The target is Immunity protein 10 from Alloalcanivorax, or possibly one domain of it. The binding site is a stretch of beta strands and their surrounding loops, where hydrophobic side chains mix with acidic ones.

Target sequence: MNATRVTFHARSVVLDHPEGFCYLLGFADDPENPERYLVLQRDFEALEAVEEAPGYYLEWCDPEHGGWGGVDTVTQTADALTLTFEAAVGEMLGLRCLTITFDAGGVDDATLSARLERMFRDCGVRLSLL

Starting binder, a nanobody: QVQLVESGGGLVQAGGSLRLSCAASGFISRADIMHWYRQAPGKEREWVAAISLASGRTHYADSVKGRFTISRDNAKNTVYLQMNSLKPEDTAVYYCNVNAFKFTGENEDYWGQGTQVTVSA

In silico complex, binder last:
Amino acid sequence: MNATRVTFHARSVVLDHPEGFCYLLGFADDPENPERYLVLQRDFEALEAVEEAPGYYLEWCDPEHGGWGGVDTVTQTADALTLTFEAAVGEMLGLRCLTITFDAGGVDDATLSARLERMFRDCGVRLSLL
Amino acid sequence: QVQLVESGGGLVQAGGSLRLSCAASGFISRADIMHWYRQAPGKEREWVAAISLASGRTHYADSVKGRFTISRDNAKNTVYLQMNSLKPEDTAVYYCNVNAFKFTGENEDYWGQGTQVTVSA
């Protein structure tokens, strides 16, 4: 059986750059009481000159549905972001395809595109960005 | 929301060891980073160590490198600080902290009440 296709509307999009440690992208249906959310996180590459950075972390709705890597494709349009997943991660998450929609003008396209490039750099993810 | 409780402090002679624990309750994303800080009497709170809950990558202040080790147990929502080769200047109240990511865009700091570490000469 294939994993589910899910669409949710993000009333929160956070493009965070916590000082000292990592890049973070957050998308949630409700900023105050999130029920559906995706978090992507990646350590700064040269912070300790330690190689073997494991790429990016993702978390879908709760810490139990978190893992490293596993995104196959990312497609950005003006008001949505669509992610597909490699089979093993998709089964763990219960997701085949995730579409996140945004309010018109809620996210600067170029800023989101640049952050997605940084997040997925060298991870074998197929990007179709604006 | 998030509550942090430190334990494991006490009195120890110089050269001794202590292990601090920080138990977290409430919602903690694995994307969060947990920290130890310390504050000696009459001084500003200073950062000691950090650990990424996701990757386990660690960071240390120069004053403790090689003597202190931060670690985590995600199944127990607990972070530890193993303190070896303790010196009198390590005497302080030690605080656990998380700067929790929030979807409101205004991250929140949560602090424990602290645990006293006293290192006698």

Residues are numbered sequentially along each chain, with no antibody scheme. Every structure and binding outcome here is computed, not measured.

At the start, the binder's CDR1 loop reaches target Y57, E59 and P63. CDR2 meets target F21, D43 and W68, while CDR3 lies across the strands around target V14, L24, Y37 and V39. Each mutant is made from the best design so far, called the parent, and compared with it.

The first mutant carries F103M in CDR3 and is predicted to bind as before. Methionine keeps the backbone hydrogen bond to target S12 and still rests on A28, Y37 and V39, but gives up the ring's contacts with target G26, F27, P31 and P34. A flexible hydrophobic chain apparently covers enough of this patch. The parent stays.

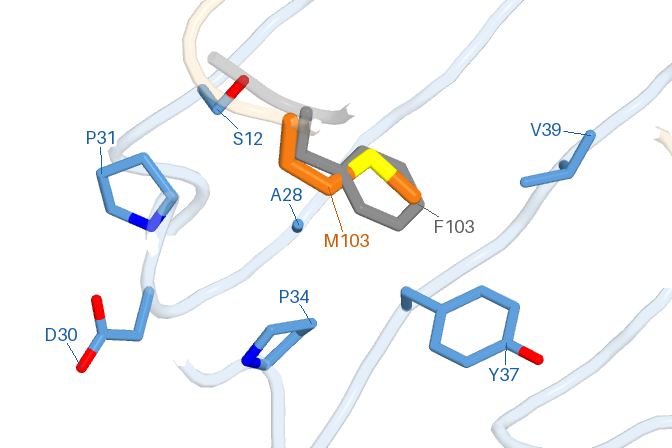
F103M beside target S12, A28, Y37 and V39, with the old side chain in gray, the new one in orange and target residues in blue. Only one of the repeated predictions is pictured each time, with dashes for its possible hydrogen bonds; the text goes by what most predictions agree on, which may be fewer bonds.

For S55P in CDR2, the prediction is a setback. Serine hydrogen-bonds to target D43 and leans on W68. Proline keeps the W68 contact but has no donor to offer the carboxylate, and that loss, perhaps with a stiffer loop, is the likely cost.

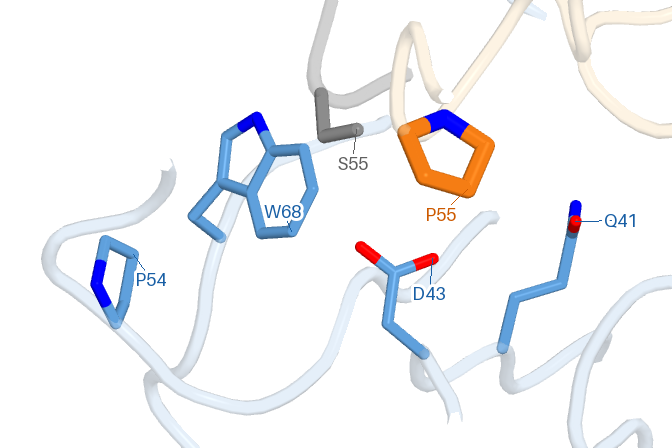
S55P with target Q41, D43 and W68.

The CDR2 mutant R57L performs like the parent in the model. Leucine loses arginine's salt bridge to target D43, yet stays against that residue and also reaches target L47. The bridge may be worth little, or the new hydrophobic contact may make up for it. The edit is not kept.

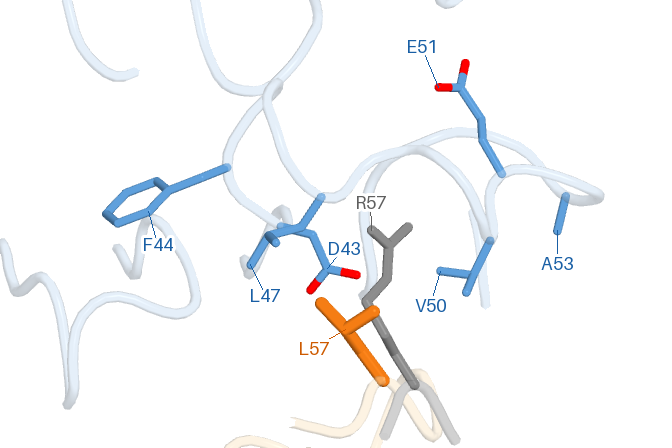
R57L with target D43, F44 and L47.

A31I in CDR1 with F103L in CDR3 sends predicted binding far below the parent's. Alanine only grazes target L24, V39, Q41 and E59, whereas isoleucine sits against V39. Leucine retains just target P31, losing the S12 hydrogen bond and the rest of the patch. The bulkier residue 31 may crowd CDR3 out, or leucine may fit poorly where methionine managed.

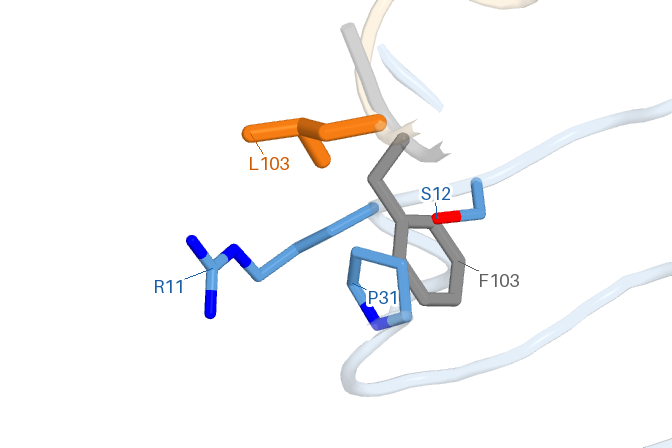
F103L with target R11, S12 and P31, the old binder laid onto the new pose.

Relative to the parent, D32N in CDR1 is predicted to favor the complex. Aspartate has no lasting contact and asparagine only brushes target H17 and Q41, so the contacts explain little. Shedding a negative charge plausibly helps against an acidic surface. This mutant becomes the parent.

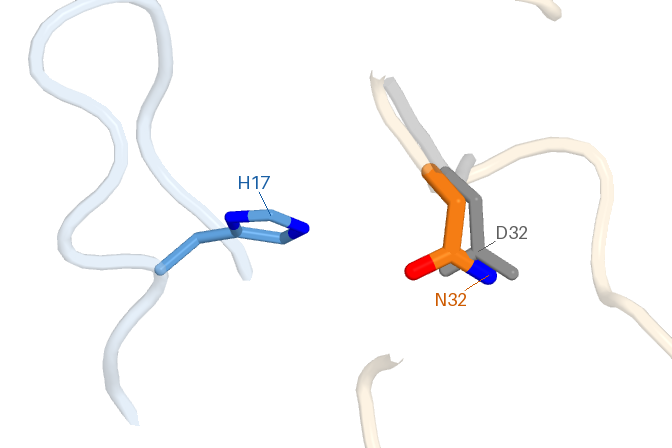
D32N near target H17.

With I28L and R30G in CDR1, the binder is expected to outbind the parent. Residue 28 skims target P63 either way. Glycine gives up arginine's contacts with target Y57 and P63 but keeps the backbone hydrogen bond to E59. It may let the loop settle more comfortably, though neither edit is tested alone. Both are carried forward.

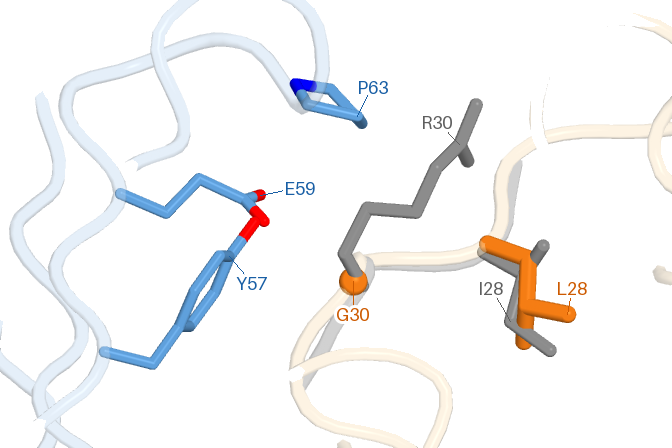
R30G and I28L with target Y57, E59 and P63.

The next mutant combines S29P in CDR1 with K102R and E106R in CDR3, and is predicted to bind much less readily. Proline replaces serine's hydrogen bond to target E59 with a contact on Y37. R102 grazes target V14 as lysine did, and R106 comes just within reach of target E32. The lost hydrogen bond is the main suspect.

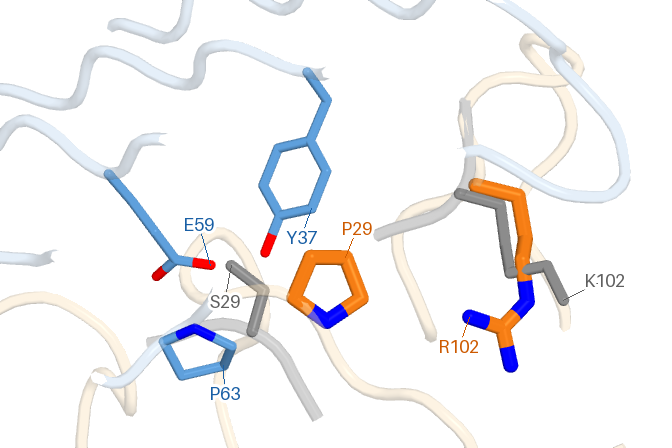
S29P and K102R, with target Y37, E59 and P63.

For S29P alone, the computed result is a large setback. Proline only skims target Y37, E59 and P63, and the serine's hydrogen bond is gone. Binder A31 also loses its hold on target Q41 and Y57, and binder S55 its bond to target D43. This edit is enough to account for the previous drop, and suggests that S29 helps seat the wider interface.

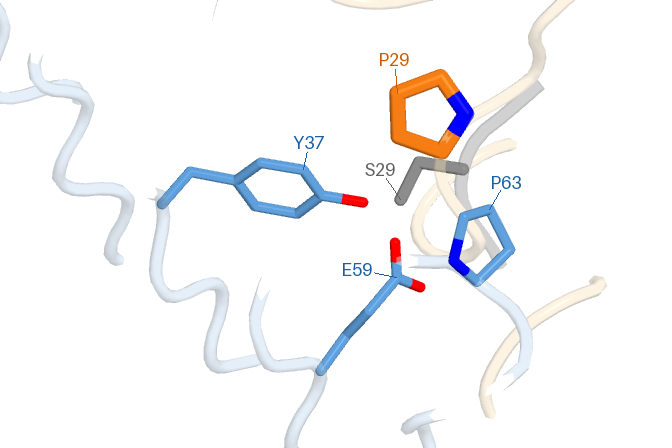
S29P with target Y37, E59 and P63.

E106R by itself is modelled as performing like the parent. Neither side chain settles against the target, which may be why reversing the charge matters so little. Binder A31 loses its backbone hydrogen bond to target Q41 without evident cost. The parent is unchanged.

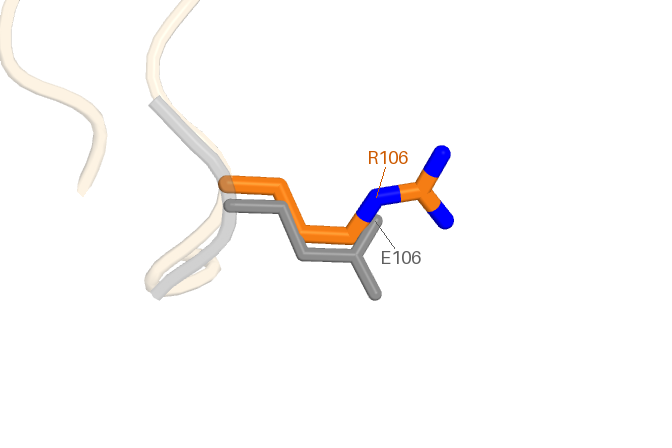
E106R, with no target residue close enough to draw.

S29P and M34R in CDR1, together with K102R, bring predicted binding sharply down. Proline again trades the bond to target E59 for contact with Y37. Residue 34 stays clear of the target, and residue 102 still grazes target V14. The binder moves on the site, breaking links that include its R57 salt bridge to target D43. Given S29P's effect alone, the other edits are hard to judge.

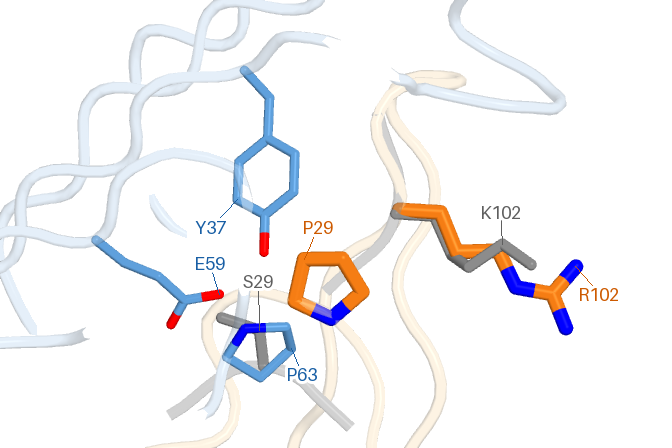
S29P and K102R, shown with target Y37, E59 and P63.

H59L in CDR2, with F101V and K102R in CDR3, seems to disfavor the modelled complex. L59 keeps histidine's contact with target F21 but loses L47. V101 holds target L24 and exchanges V14 for H17 and P18, while R102 only brushes target V14 and E32. Two rings give way to aliphatic chains that may fill the surface less well, but the blame cannot be divided.

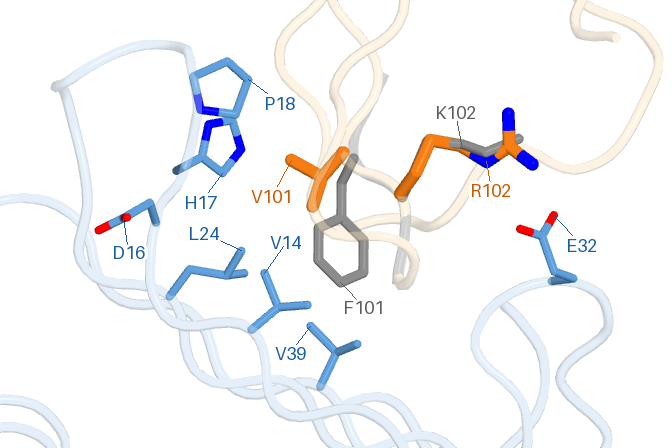
F101V and K102R with target V14, H17, P18, L24 and E32.

With L28M in CDR1 and N99R and G105N in CDR3, the binder is predicted to underperform the parent. Residues 28 and 105 keep their faint contacts with target P63 and V14. R99 goes beyond asparagine's light touch, lying against target P18 and forming a backbone hydrogen bond to E19. Binder F101, however, slips from target V14 toward P18, so the new contacts may come at the expense of the loop's fit.

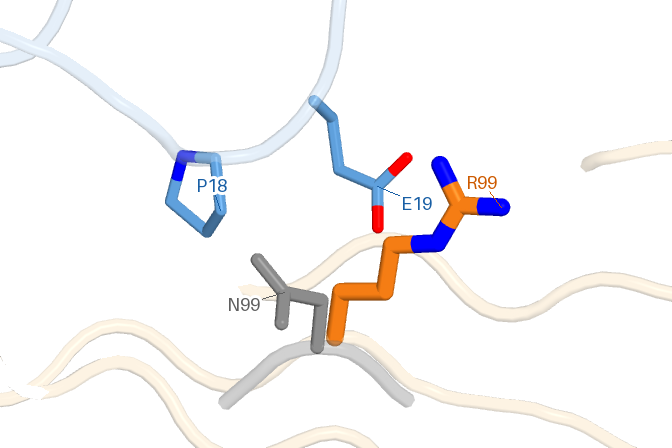
N99R with target P18 and E19.

A mutant with A54P in CDR2 and N99D and F101Y in CDR3 is expected to bind far less readily. P54 adds target Q41 and W68 to alanine's contact with Y57, and Y101 keeps target L24 while swapping V14 for V39. D99 puts a negative charge next to target E19, and binder R57 loses its grip on target L47. Charge repulsion is a plausible cause, though it is not isolated.

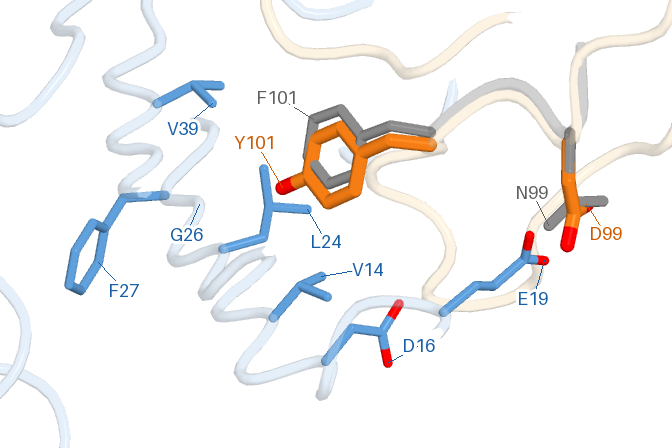
F101Y and N99D with target V14, E19, L24 and V39.

For M34R alone, the prediction is a major setback. Neither side chain engages the target, and the lost bond from binder A31 to target Q41 was tolerated with E106R, so contacts do not explain it. This methionine normally points into a nanobody's core, where a charge would probably disturb the support beneath CDR1.

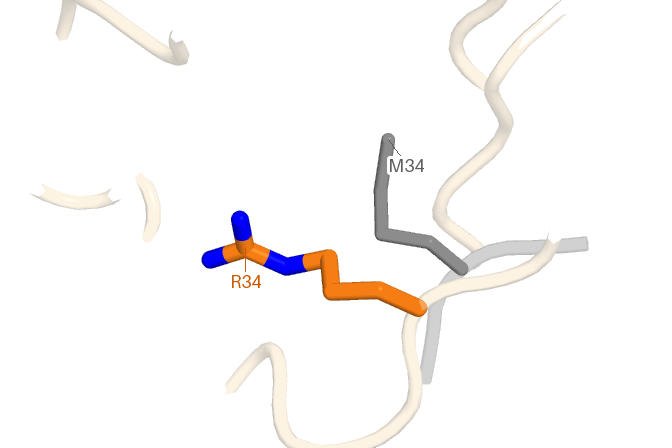
M34R, with no target residue near enough to show.

The mutant with A54G in CDR2 and F101L and F103I in CDR3 falls far short of the parent in the model. Glycine weakens the contact with target Y57, and L101 lets go of target V14 and L24. I103 keeps target G26, Y37 and V39 but loses the S12 hydrogen bond and the rest of the patch. The binder repositions, and its S29 parts from target E59. Shrinking these side chains together probably removes too much hydrophobic support.

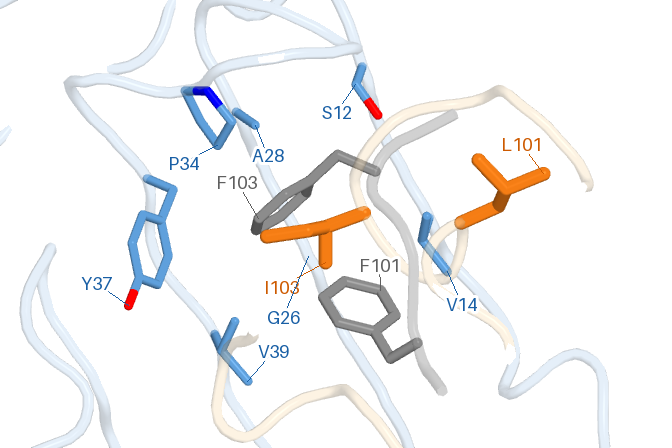
F103I and F101L with target V14, G26, Y37 and V39.

A100P, K102R and E106R, all in CDR3, raise predicted binding above the parent's. Residue 100 remains off the target. R102 leaves its faint contact with target V14 to lie against H17 and P18 and form a salt bridge with E19. R106, previously a free glutamate, rests on target P31 and E32 and hydrogen-bonds to the E32 backbone.

Neither arginine engaged this way in earlier mutants, so proline may shape the loop to present them, although it is never tested alone. All three edits enter the parent.

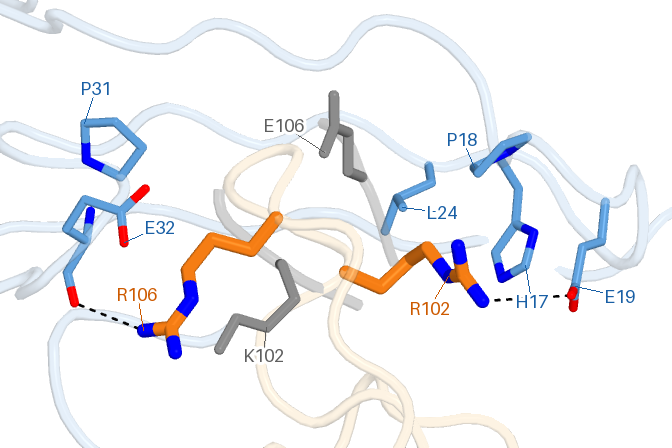
K102R and E106R with target H17, P18, E19, P31 and E32.

Relative to this parent, I33P in CDR1 with A50S in CDR2 is predicted to strongly disfavor the complex. Isoleucine skims target H17, C22 and Q41, while proline moves onto F21. Residue 50 meets target F21 either way. Binder S29 and G30 both lose their hydrogen bonds to target E59, and binder F27 leaves target P63, which suggests that the proline distorts CDR1.

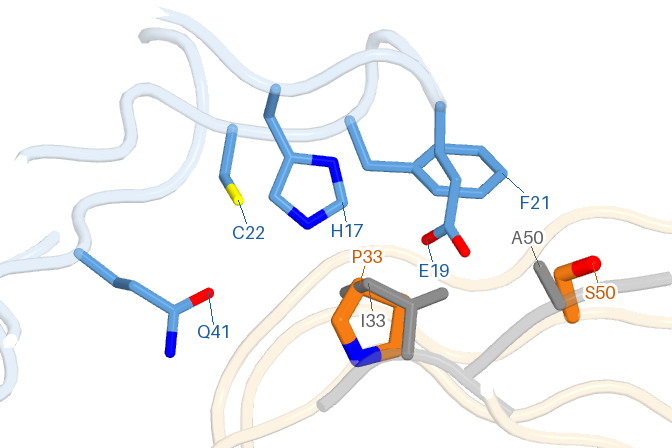
I33P and A50S with target H17, F21, C22 and Q41.

With H59F in CDR2, the binder is expected to match the parent. Both rings lie against target F21, and the more hydrophobic one brings no apparent benefit. Histidine stays.

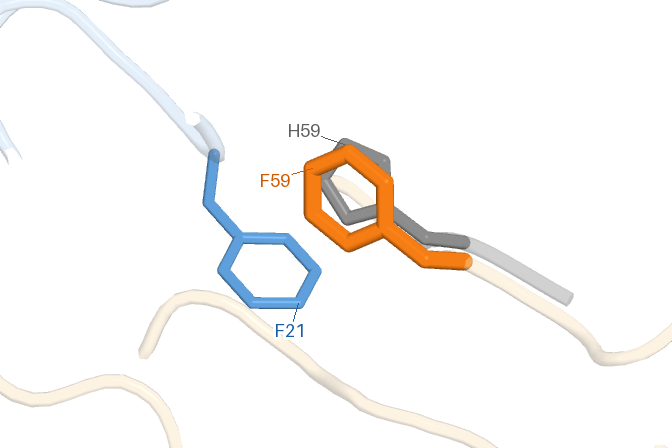
H59F against target F21.

The best design carries I28L, R30G, D32N, A100P, K102R and E106R. It is predicted to bind far better than the start, with a confidently modelled interface.

Final sequence: QVQLVESGGGLVQAGGSLRLSCAASGFLSGANIMHWYRQAPGKEREWVAAISLASGRTHYADSVKGRFTISRDNAKNTVYLQMNSLKPEDTAVYYCNVNPFRFTGRNEDYWGQGTQVTVSA

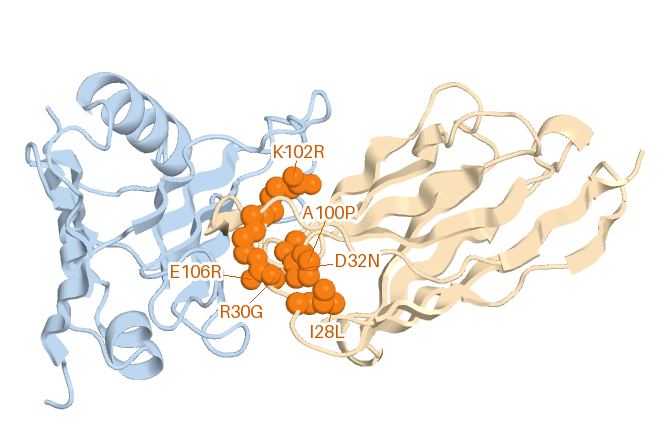
The final complex, with the target in pale blue, the binder in pale orange and side chains that differ from the start as orange spheres.

Against this target, the predictions favor a CDR1 that hydrogen-bonds to target E59 through the binder's S29 and the backbone of G30, with a small A31 against target V39, Q41 and Y57 and a neutral residue at 32. In CDR2, they favor a donor at 55 for target D43. Binder position 57 tolerates arginine or leucine, and either histidine or phenylalanine at 59 can join binder H35, W47 and A50 around target F21.

In CDR3, the models favor a large hydrophobic side chain at 103 over target Y37 and V39, with methionine matching phenylalanine in the starting design. F101 is best left alone, as every mutant replacing it ranks lower, though always alongside other edits. In the final model it rests on target P34, and binder T104 supplies the bond to target S12. Arginines at 102 and 106, accompanied by P100, engage the acidic loops at target E19 and E32.

The predictions argue against proline at binder positions 29 and 55, and against arginine at 34. With less certainty, they also discourage proline at 33, an acid at 99, and leucine or isoleucine at 103.